# Shaping a helical minibinder against cytidine deaminase

A glutamate flanked by cysteines and phenylalanines stands out on one surface of the target, a cytidine deaminase from the candidate phyla of Bacteria. A 64-residue minibinder with three helices was mutated against this enzyme, and each mutant was built on the current lead and compared with it. All the complexes were modeled, so both structures and binding outcomes are predictions rather than measurements.

Target sequence: MGFNDKSIILKLKELSQKSYSKYSKFSVSSILITKSGKEYYGVNVENASYSLTICAERNAIFSAVTSGEKDFKRIYVYANSDKLPFPCGGCLQVMSEFVDDDFKIILVSNKEKKEFKFYELFPKRFKL

Starting binder: MSVEERLSALLREMRSYVRRGDARGAFRVFVELTMIARMSGNSERSIRASEGLHELVERMRRAQ

The two are predicted to dock like this:
């Protein structure tokens, strides 16, 4: 039973304090859960050149891959904001290298939580 | 141009690529649009972009 979202959300809020979000002031954290049950963490690390910004999701994924884990079950993304932190297309594209359509994306803000399956945000077989 | 003006222009550009069936153009705009929408907290623009991408895939499937 995977019921302890409150523990994960508390950890997400603590992690978001480590974000480097100088330019947007939009602190984001992420926890990636592998199919083996391991957790990998990320925070957004912004750059003055926005194209060099690395989102929390990608930092978590890169950490998991560096550790030899490539089979992912779900990812939590928290923003210290009233607005849900929908993943950018770059993060969705990176996810598409590793996840199947059943992969879950759980978005958390200070006011709400919403769950998506990966396909809802990024269509299967987008590239022809 | 303001963030909202940029987002509106990108969404229009993406819709134009979708109408023309231009998958490469639509995807390039989708990536830029959703990054800016994410950093400005604009969930409605993010959802609209995802809907456009789904429409493009459906059009391409039907054209085969």
């Amino acid at each position: 039973m995977g019921f302890n979202d409150k523990s994960i959300i508390l950890k997400l809020k603590e992690l978001s304090q480590k974000s480097y979000s100088k330019y947007s002031k939009f602190s984001v954290s992420s926890i990636l859960i592998t199919k083996s049950g391991k957790e990998y963490y990320g925070v957004n690390v912004e750059n003055a050149s926005y194209s060099l910004t690395i989102c929390a999701e990608r930092n978590a994924i890169f950490s998991a891959v560096t550790s030899g884990e490539k089979d992912f079950k779900r990812i939590y993304v928290y923003a210290n904001s009233d607005k849900l932190p929908f993943p950018c297309g770059g993060c969705l594209q990176v996810m598409s290298e590793f996840v199947d359509d059943d992969f879950k994306i759980i978005l958390v803000s200070n006011k709400e939580k919403k769950e998506f399956k990966f396909y809802e945000l990024f269509p299967k077989r987008f590239k022809l | 141009m303001s963030v909202e003006e940029r987002l509106s222009a990108l969404l229009r550009e993406m819709r134009s690529y979708v109408r023309r069936g231009d998958a490469r153009g639509a995807f390039r705009v989708f990536v830029e649009l959703t990054m800016i929408a994410r950093m400005s907290g604009n969930s409605e623009r993010s959802i609209r972009a995802s809907e456009g991408l789904h429409e493009l895939v459906e059009r391409m499937r039907r054209a085969q």

## Along helix 3

V57A shortened a valine on the binder's third helix. The starting design had no reliable placement on the target, so the valine's partners were unknown. According to the model, V57A likely had no effect on binding. The mutant could not be placed either, and the starting design remained the current lead.

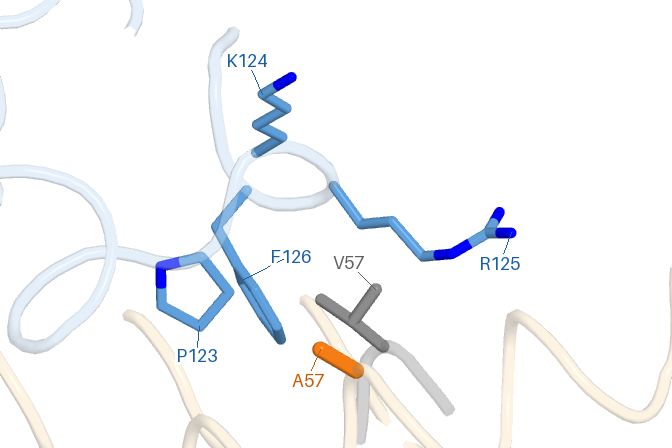
The V57A site is shown with target Pro123, Lys124, Arg125 and Phe126, with the old side chain gray, the new one orange and target residues blue. The close-ups each come from a single predicted structure, whose polar contacts are dashed; the text counts only contacts that most of the models share.

G52L added a side chain to the same helix, at a glycine with no assignable contacts. Predicted binding was far higher, and the mutant became the current lead. The binder now had a defined pose, although its Leu52 made no lasting contact with the target. Leucine favors a helix much more than glycine does, so the mutation may have steadied the binder's own fold.

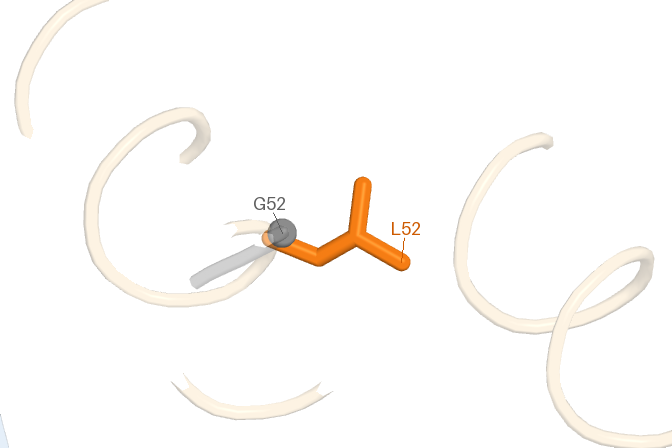
The G52L site is shown, with no target residue near enough to draw.

L53F enlarged a leucine that rested against target Phe122, Pro123 and Phe126. Of the two designs, the better predicted binder was the current lead. Binder Phe53 kept the same partners, but Arg24, Phe30 and Ser50 of the binder lost packing contacts while its Met39 and Ser43 gained contacts. In this setting, the ring may have shifted the binder at some cost to the overall fit.

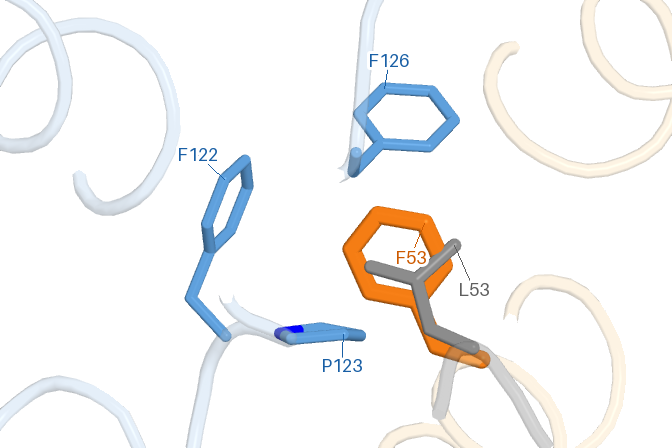
L53F is shown beside target Phe122, Pro123 and Phe126.

## Where helices 2 and 3 meet the target

R38L+S50L replaced two polar residues. Binder Arg38 formed a salt bridge with target Glu57 and both packed against target Phe86 and hydrogen-bonded to its backbone. Binder Ser50 touched target Leu121 and bonded to its backbone. Following these mutations, the modeled complex showed severely impaired binding, and they were dropped. No dependable pose remained. Leucine side chains can supply none of those polar bonds, a plausible cause, though the pair did not reveal which loss mattered.

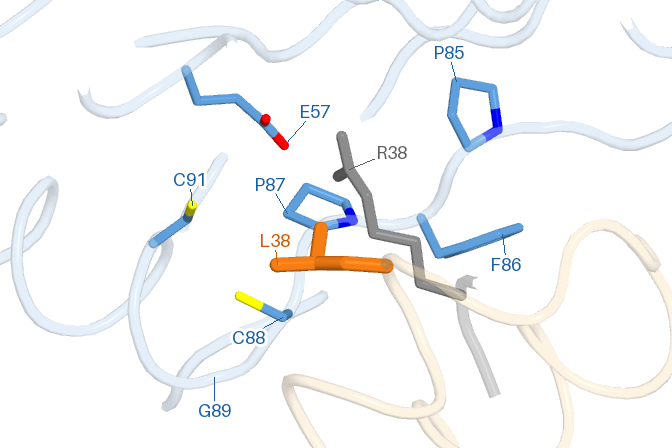
R38L is overlaid on the earlier design's pose, near target Glu57, Pro85, Phe86 and Cys88.

F27Y+M35Y put two tyrosines on helix 2. Binder Phe27 lay against target Gln93, Phe122, Phe126 and Leu128, and binder Met35 against target Tyr50, Cys55 and Cys88. Versus the current lead, the mutant was predicted to bind about equally well, and it was not kept. Its Tyr27 preserved the phenylalanine's contacts, while its Tyr35 retained only target Tyr50. A new contact between binder Met39 and target Phe26 may have helped offset the losses.

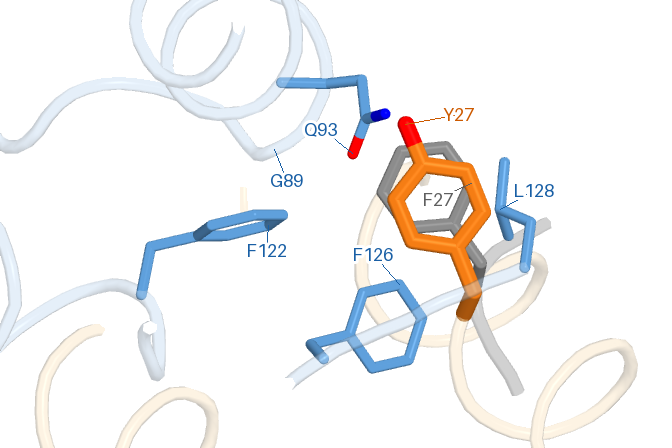
F27Y is shown among target Gly89, Gln93, Phe122, Phe126 and Leu128.

H54V replaced a histidine that hydrogen-bonded to the backbone of target Tyr119 and touched target Glu120, Phe122 and Pro123. The model indicated that H54V likely diminished binding, so the histidine stayed. Binder Val54 reached only target Pro123. A short, nonpolar side chain apparently gave up more than new contacts elsewhere could repay.

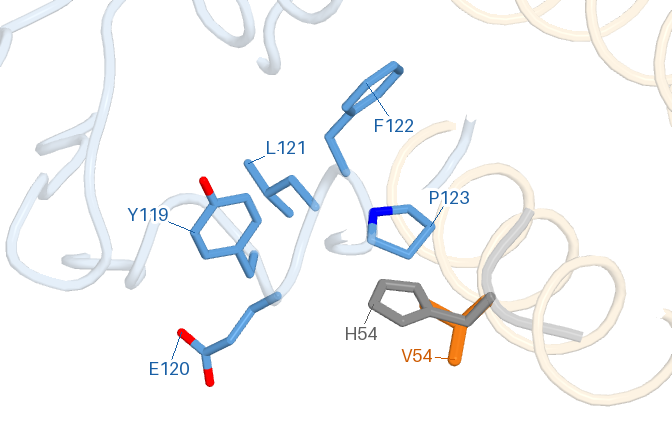
H54V is shown along the target stretch from Tyr119 to Pro123.

R24Y+L53Y changed binder Arg24, which leaned on target Leu128, and binder Leu53, which met target Phe122, Pro123 and Phe126. Computed binding was far lower, and the pair was discarded. The mutant had no trustworthy pose. Burying a tyrosine hydroxyl among nonpolar rings could be costly, but either mutation might have been responsible.

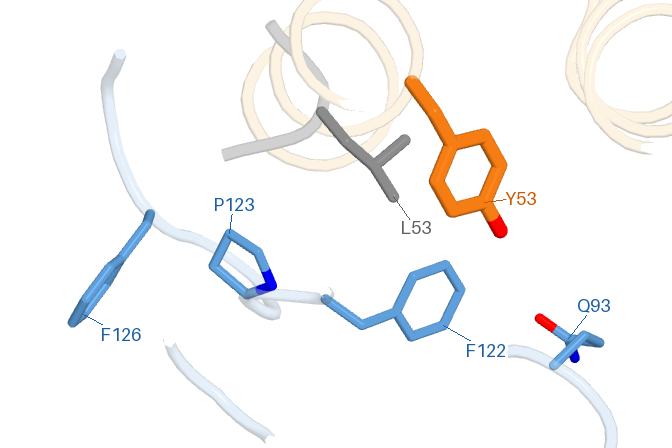
L53Y is shown with target Gln93, Phe122, Pro123 and Phe126.

S50I+L53F altered neighboring turns of helix 3, where the serine bonded to target Leu121 and the leucine met target Phe122, Pro123 and Phe126. Between mutant and current lead, the prediction favored the mutant, and both mutations were carried forward. Binder Ile50 packed against target Leu121 without the hydrogen bond, and binder Phe53 kept the leucine's partners. Binder His54 moved its backbone bond from target Tyr119 to Glu120.

Since L53F alone had hurt the same lead, S50I made the difference here, perhaps by giving the target leucine a better nonpolar partner. Whether it would have helped without L53F was not tested.

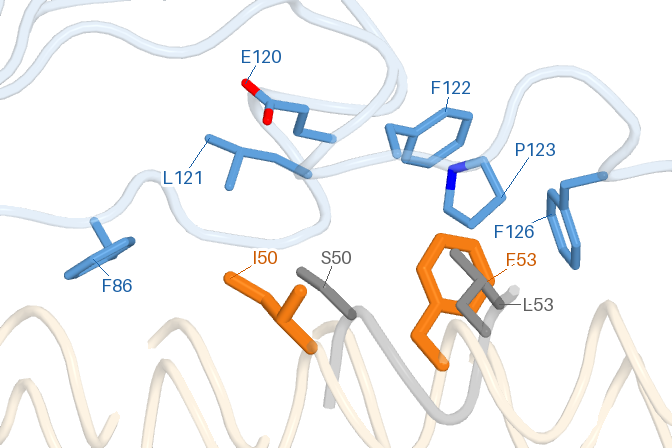
S50I+L53F is shown with target Phe86, Leu121, Phe122, Pro123 and Phe126.

## Around the target's C-terminal loop

M60Y replaced a methionine near the end of helix 3 that only grazed target Lys127. After this mutation, the modeled complex showed essentially unchanged binding, and the current lead stood. Binder Tyr60 found no consistent partner, suggesting that a ring had little to offer at this edge.

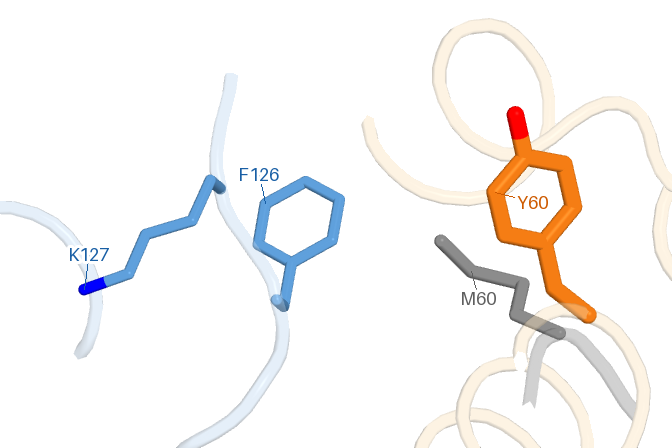
M60Y is shown near target Phe126 and Lys127.

A23I enlarged a helix 2 alanine that had no regular contact with the target. Against the current lead, the mutant was probably an equally good binder in the model, and it was set aside. Binder Ile23 did reach target Phe126, so an added contact did not guarantee a predicted gain.

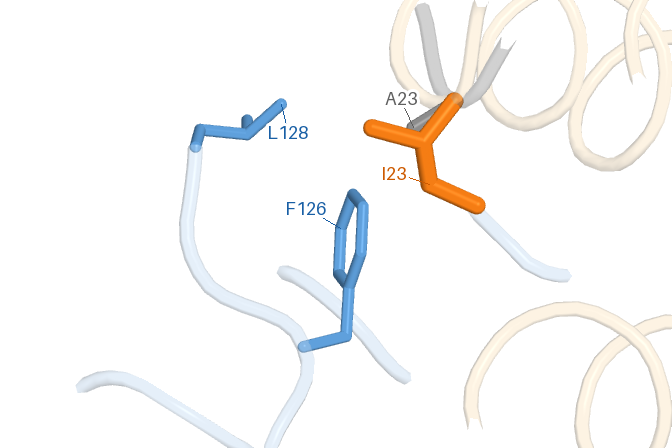
A23I is shown next to target Phe126 and Leu128.

H54F+L56E changed binder His54, which bonded to the backbone of target Glu120 and touched target Leu121 and Pro123, and binder Leu56, which brushed target Phe126. By the model's account, the pair likely diminished binding greatly, and it was rejected. Binder Phe54 lay against target Phe122, Pro123 and Phe126, while binder Glu56 had no steady partner. Binder Phe27 and Phe53 both lost touch with target Phe122. The missing hydrogen bond and rearranged rings may explain the drop, though the new charge could also have contributed.

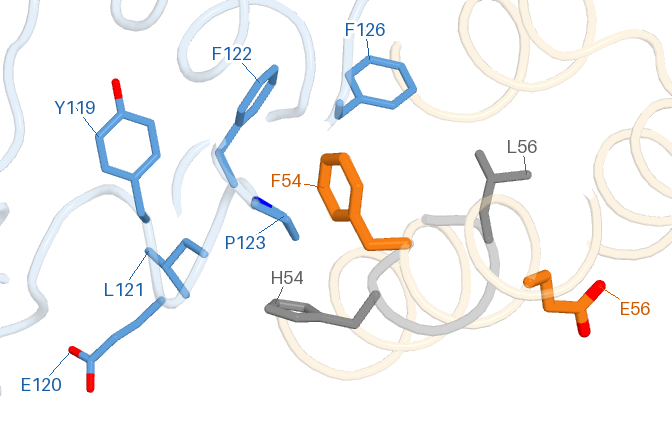
H54F+L56E is shown with target Tyr119 through Pro123 and Phe126.

## The cysteine patch and the surrounding loops

M35V+F53K replaced binder Met35, which contacted target Cys55 and Cys88, and binder Phe53, which sat on target Phe122, Pro123 and Phe126. Expected binding was much lower, and neither mutation was kept. The binder could no longer be placed with confidence. A charged lysine is a poor match for a nonpolar patch, and valine is shorter and less suited to a helix than methionine, so both were plausible causes.

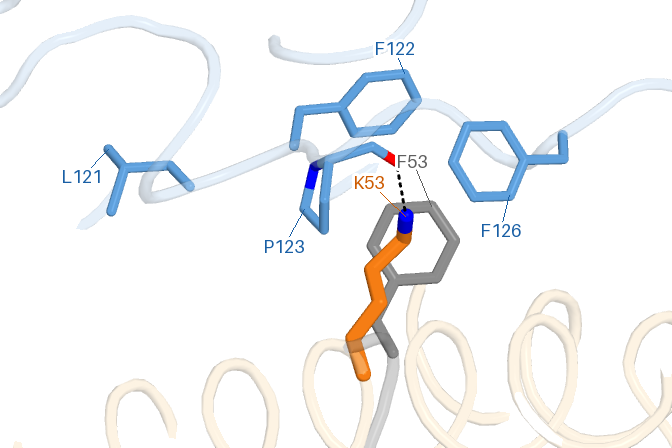
F53K is shown facing target Leu121, Phe122, Pro123 and Phe126.

S43P+M60E changed both ends of helix 3, where the serine touched target Phe86 and the methionine skimmed target Lys127. Of the two designs, the mutant was the better predicted binder, and it became the current lead. Binder Pro43 packed against target Lys83 as well as Phe86, and binder Val31 gained target Gly90. Binder Glu60 made no stable contact. Proline can stiffen the start of a helix, and glutamate might be drawn loosely toward the target's lysine, but their contributions were not separated.

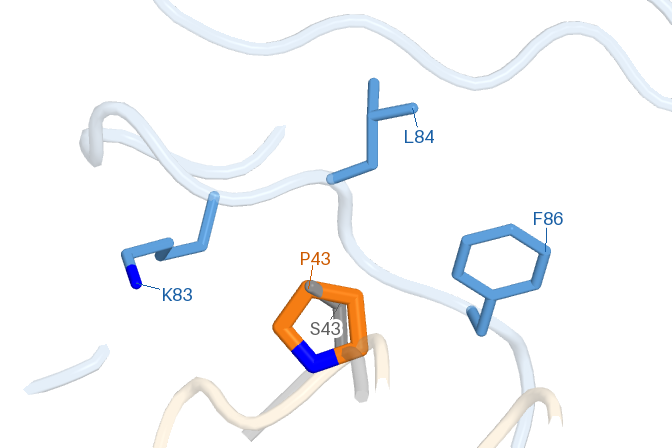
S43P is shown beside target Lys83, Leu84 and Phe86.

F27V+F30Y altered two rings on helix 2. Binder Phe27 touched target Gln93, Phe126 and Leu128, and binder Phe30 touched target Gly89 and Leu92. With these mutations, the complex showed sharply impaired binding in the model, and both phenylalanines stayed. No convincing pose emerged. The valine may have left a hollow, or the tyrosine's hydroxyl may have crowded a close fit against the target helix.

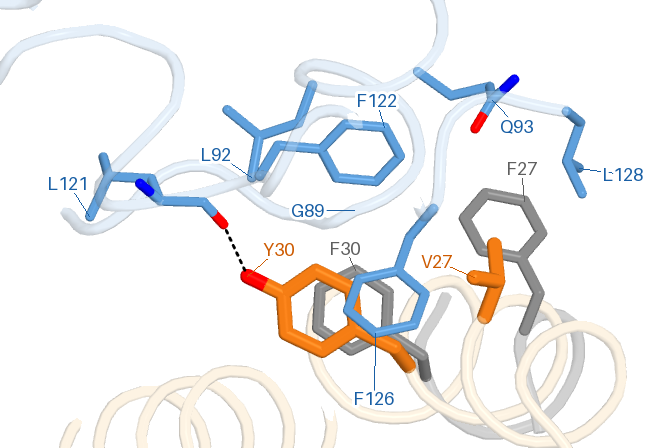
F27V+F30Y is shown with target Gly89, Leu92, Gln93, Phe126 and Leu128.

R38F+H54W introduced two large aromatics. Binder Arg38 paired with target Glu57 and bonded to the backbone of target Pro85 and Phe86. Binder His54 bonded to the backbone of target Glu120 and touched target Pro123. Versus the current lead, the mutant was predicted to be much the weaker binder, and it was dropped. It lacked a reliable pose, and lost polar bonds or excess bulk at either position could have been the reason.

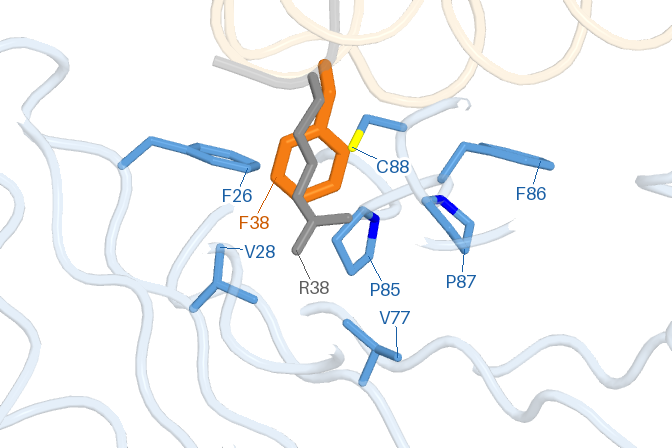
R38F is overlaid on the earlier design's pose, among target Phe26, Val28, Val77, Pro85 and Phe86.

R45A trimmed a helix 3 arginine that had no persistent contact with the target. The model suggested that R45A likely left binding as it was, and the current lead was retained. Binder Ala45 made no lasting contact either, as would be expected of a position outside the interface.

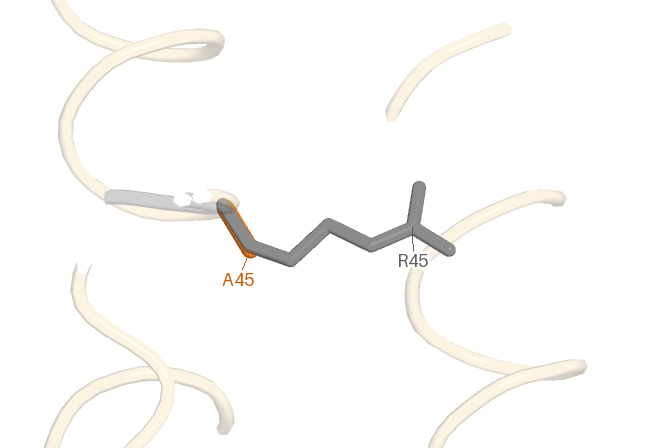
The R45A site is shown, with no target residue within drawing distance.

M35L+R38Y changed binder Met35, then against target Thr53, Cys55 and Cys88, and binder Arg38, with its bonds to target Glu57, Pro85 and Phe86. Predicted binding was far lower, and the pair was not adopted. Binder Leu35 touched only target Tyr50. Binder Tyr38 packed against target Phe26, Val28, Asn44 and Cys55 and hydrogen-bonded to that asparagine. These contacts apparently could not replace those that had been lost, including the salt bridge.

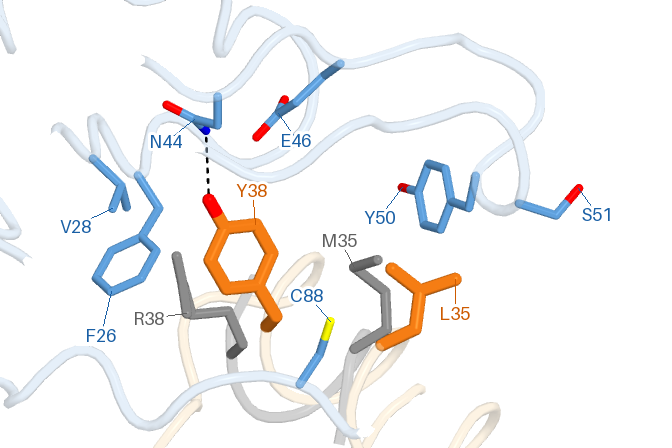
M35L+R38Y is shown with target Phe26, Val28, Asn44, Tyr50 and Cys88.

M35L alone replaced the methionine lying against target Thr53, Cys55 and Cys88. Neither mutant nor current lead was clearly the better predicted binder, so the methionine stayed. Binder Leu35 kept only target Cys88, at little apparent cost. This pointed to R38Y as the main source of the preceding loss, probably because tyrosine could not reproduce arginine's charge and backbone bonds.

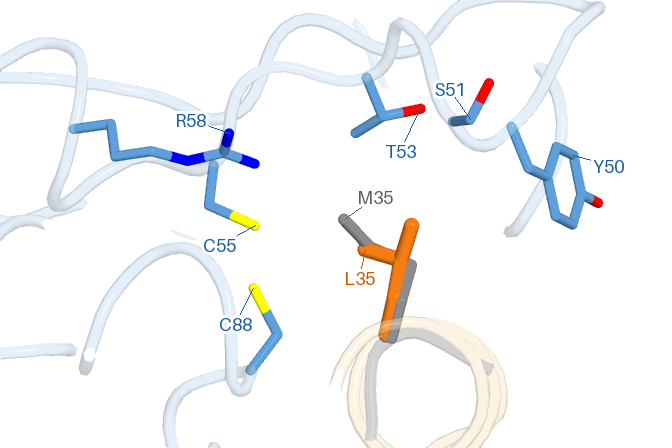
M35L is shown near target Tyr50, Thr53, Cys55 and Cys88.

## The rim beside target Phe126

L56A shortened a helix 3 leucine that made only glancing contact with target Phe126. Following L56A, the modeled complex showed improved binding, and the mutant became the current lead. Binder Ala56 had no steady partner, but binder Ala23, Arg24 and Phe30 gained contacts with target Phe126, Leu128 and Phe122, respectively. Binder His54 lost its bond to target Glu120, bonding instead to the backbone of target Tyr119. Removing bulk may have let helix 2 settle closer to the target's C-terminal loop.

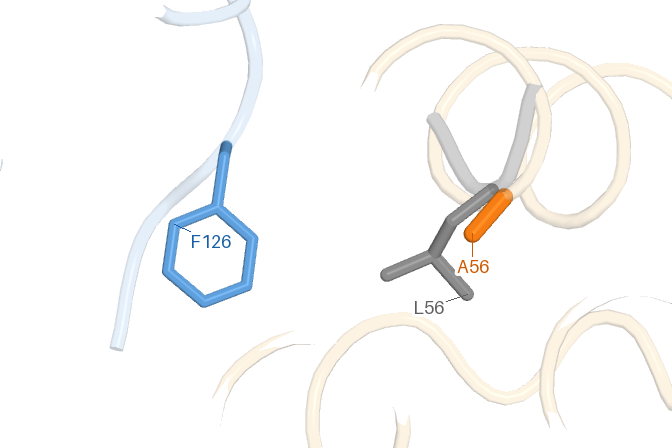
L56A is shown beside target Phe126.

## The interface as a whole

The best design carried S43P+S50I+G52L+L53F+L56A+M60E. It was predicted to bind far better than the starting design, with a confidently modeled interface.

Final binder: MSVEERLSALLREMRSYVRRGDARGAFRVFVELTMIARMSGNPERSIRAIELFHEAVERERRAQ

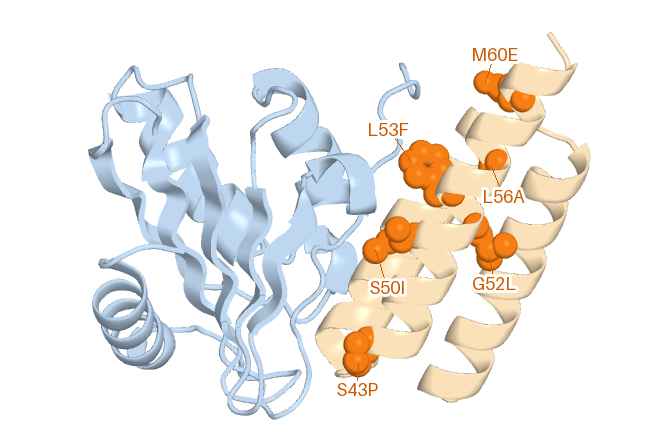
The whole final complex is shown with the target pale blue, the binder pale orange and the side chains that differ from the start as orange spheres.

The predictions favored two polar anchors within a largely nonpolar interface. An arginine at binder position 38 paired with target Glu57 and bonded to the backbone of target Phe86, while a histidine at binder position 54 bonded to the backbone near target Tyr119. Every mutant that replaced either was predicted to bind worse, although only H54V tested such a replacement alone.

Around these anchors, the model favored aromatic and aliphatic packing. On helix 2, binder Phe27 and Phe30 covered the surface from target Gly89 and Leu92 to Phe126 and Leu128, with tyrosine tolerated at position 27. Binder position 35 accepted methionine or leucine beside target Cys88. On helix 3, binder Ile50 and Phe53 together suited target Leu121, Phe122, Pro123 and Phe126. Toward the margins, the predictions preferred helix-forming leucine at binder position 52, a small alanine at 56, and proline at 43 combined with glutamate at 60.

The predictions argued against trading either polar anchor for a hydrophobic or bulkier aromatic side chain. With less certainty, because the mutations came in pairs, they also argued against lysine or tyrosine at binder position 53 and against shrinking binder Phe27 while adding a hydroxyl to Phe30. Extra bulk at binder positions 23 and 60 brought no predicted benefit.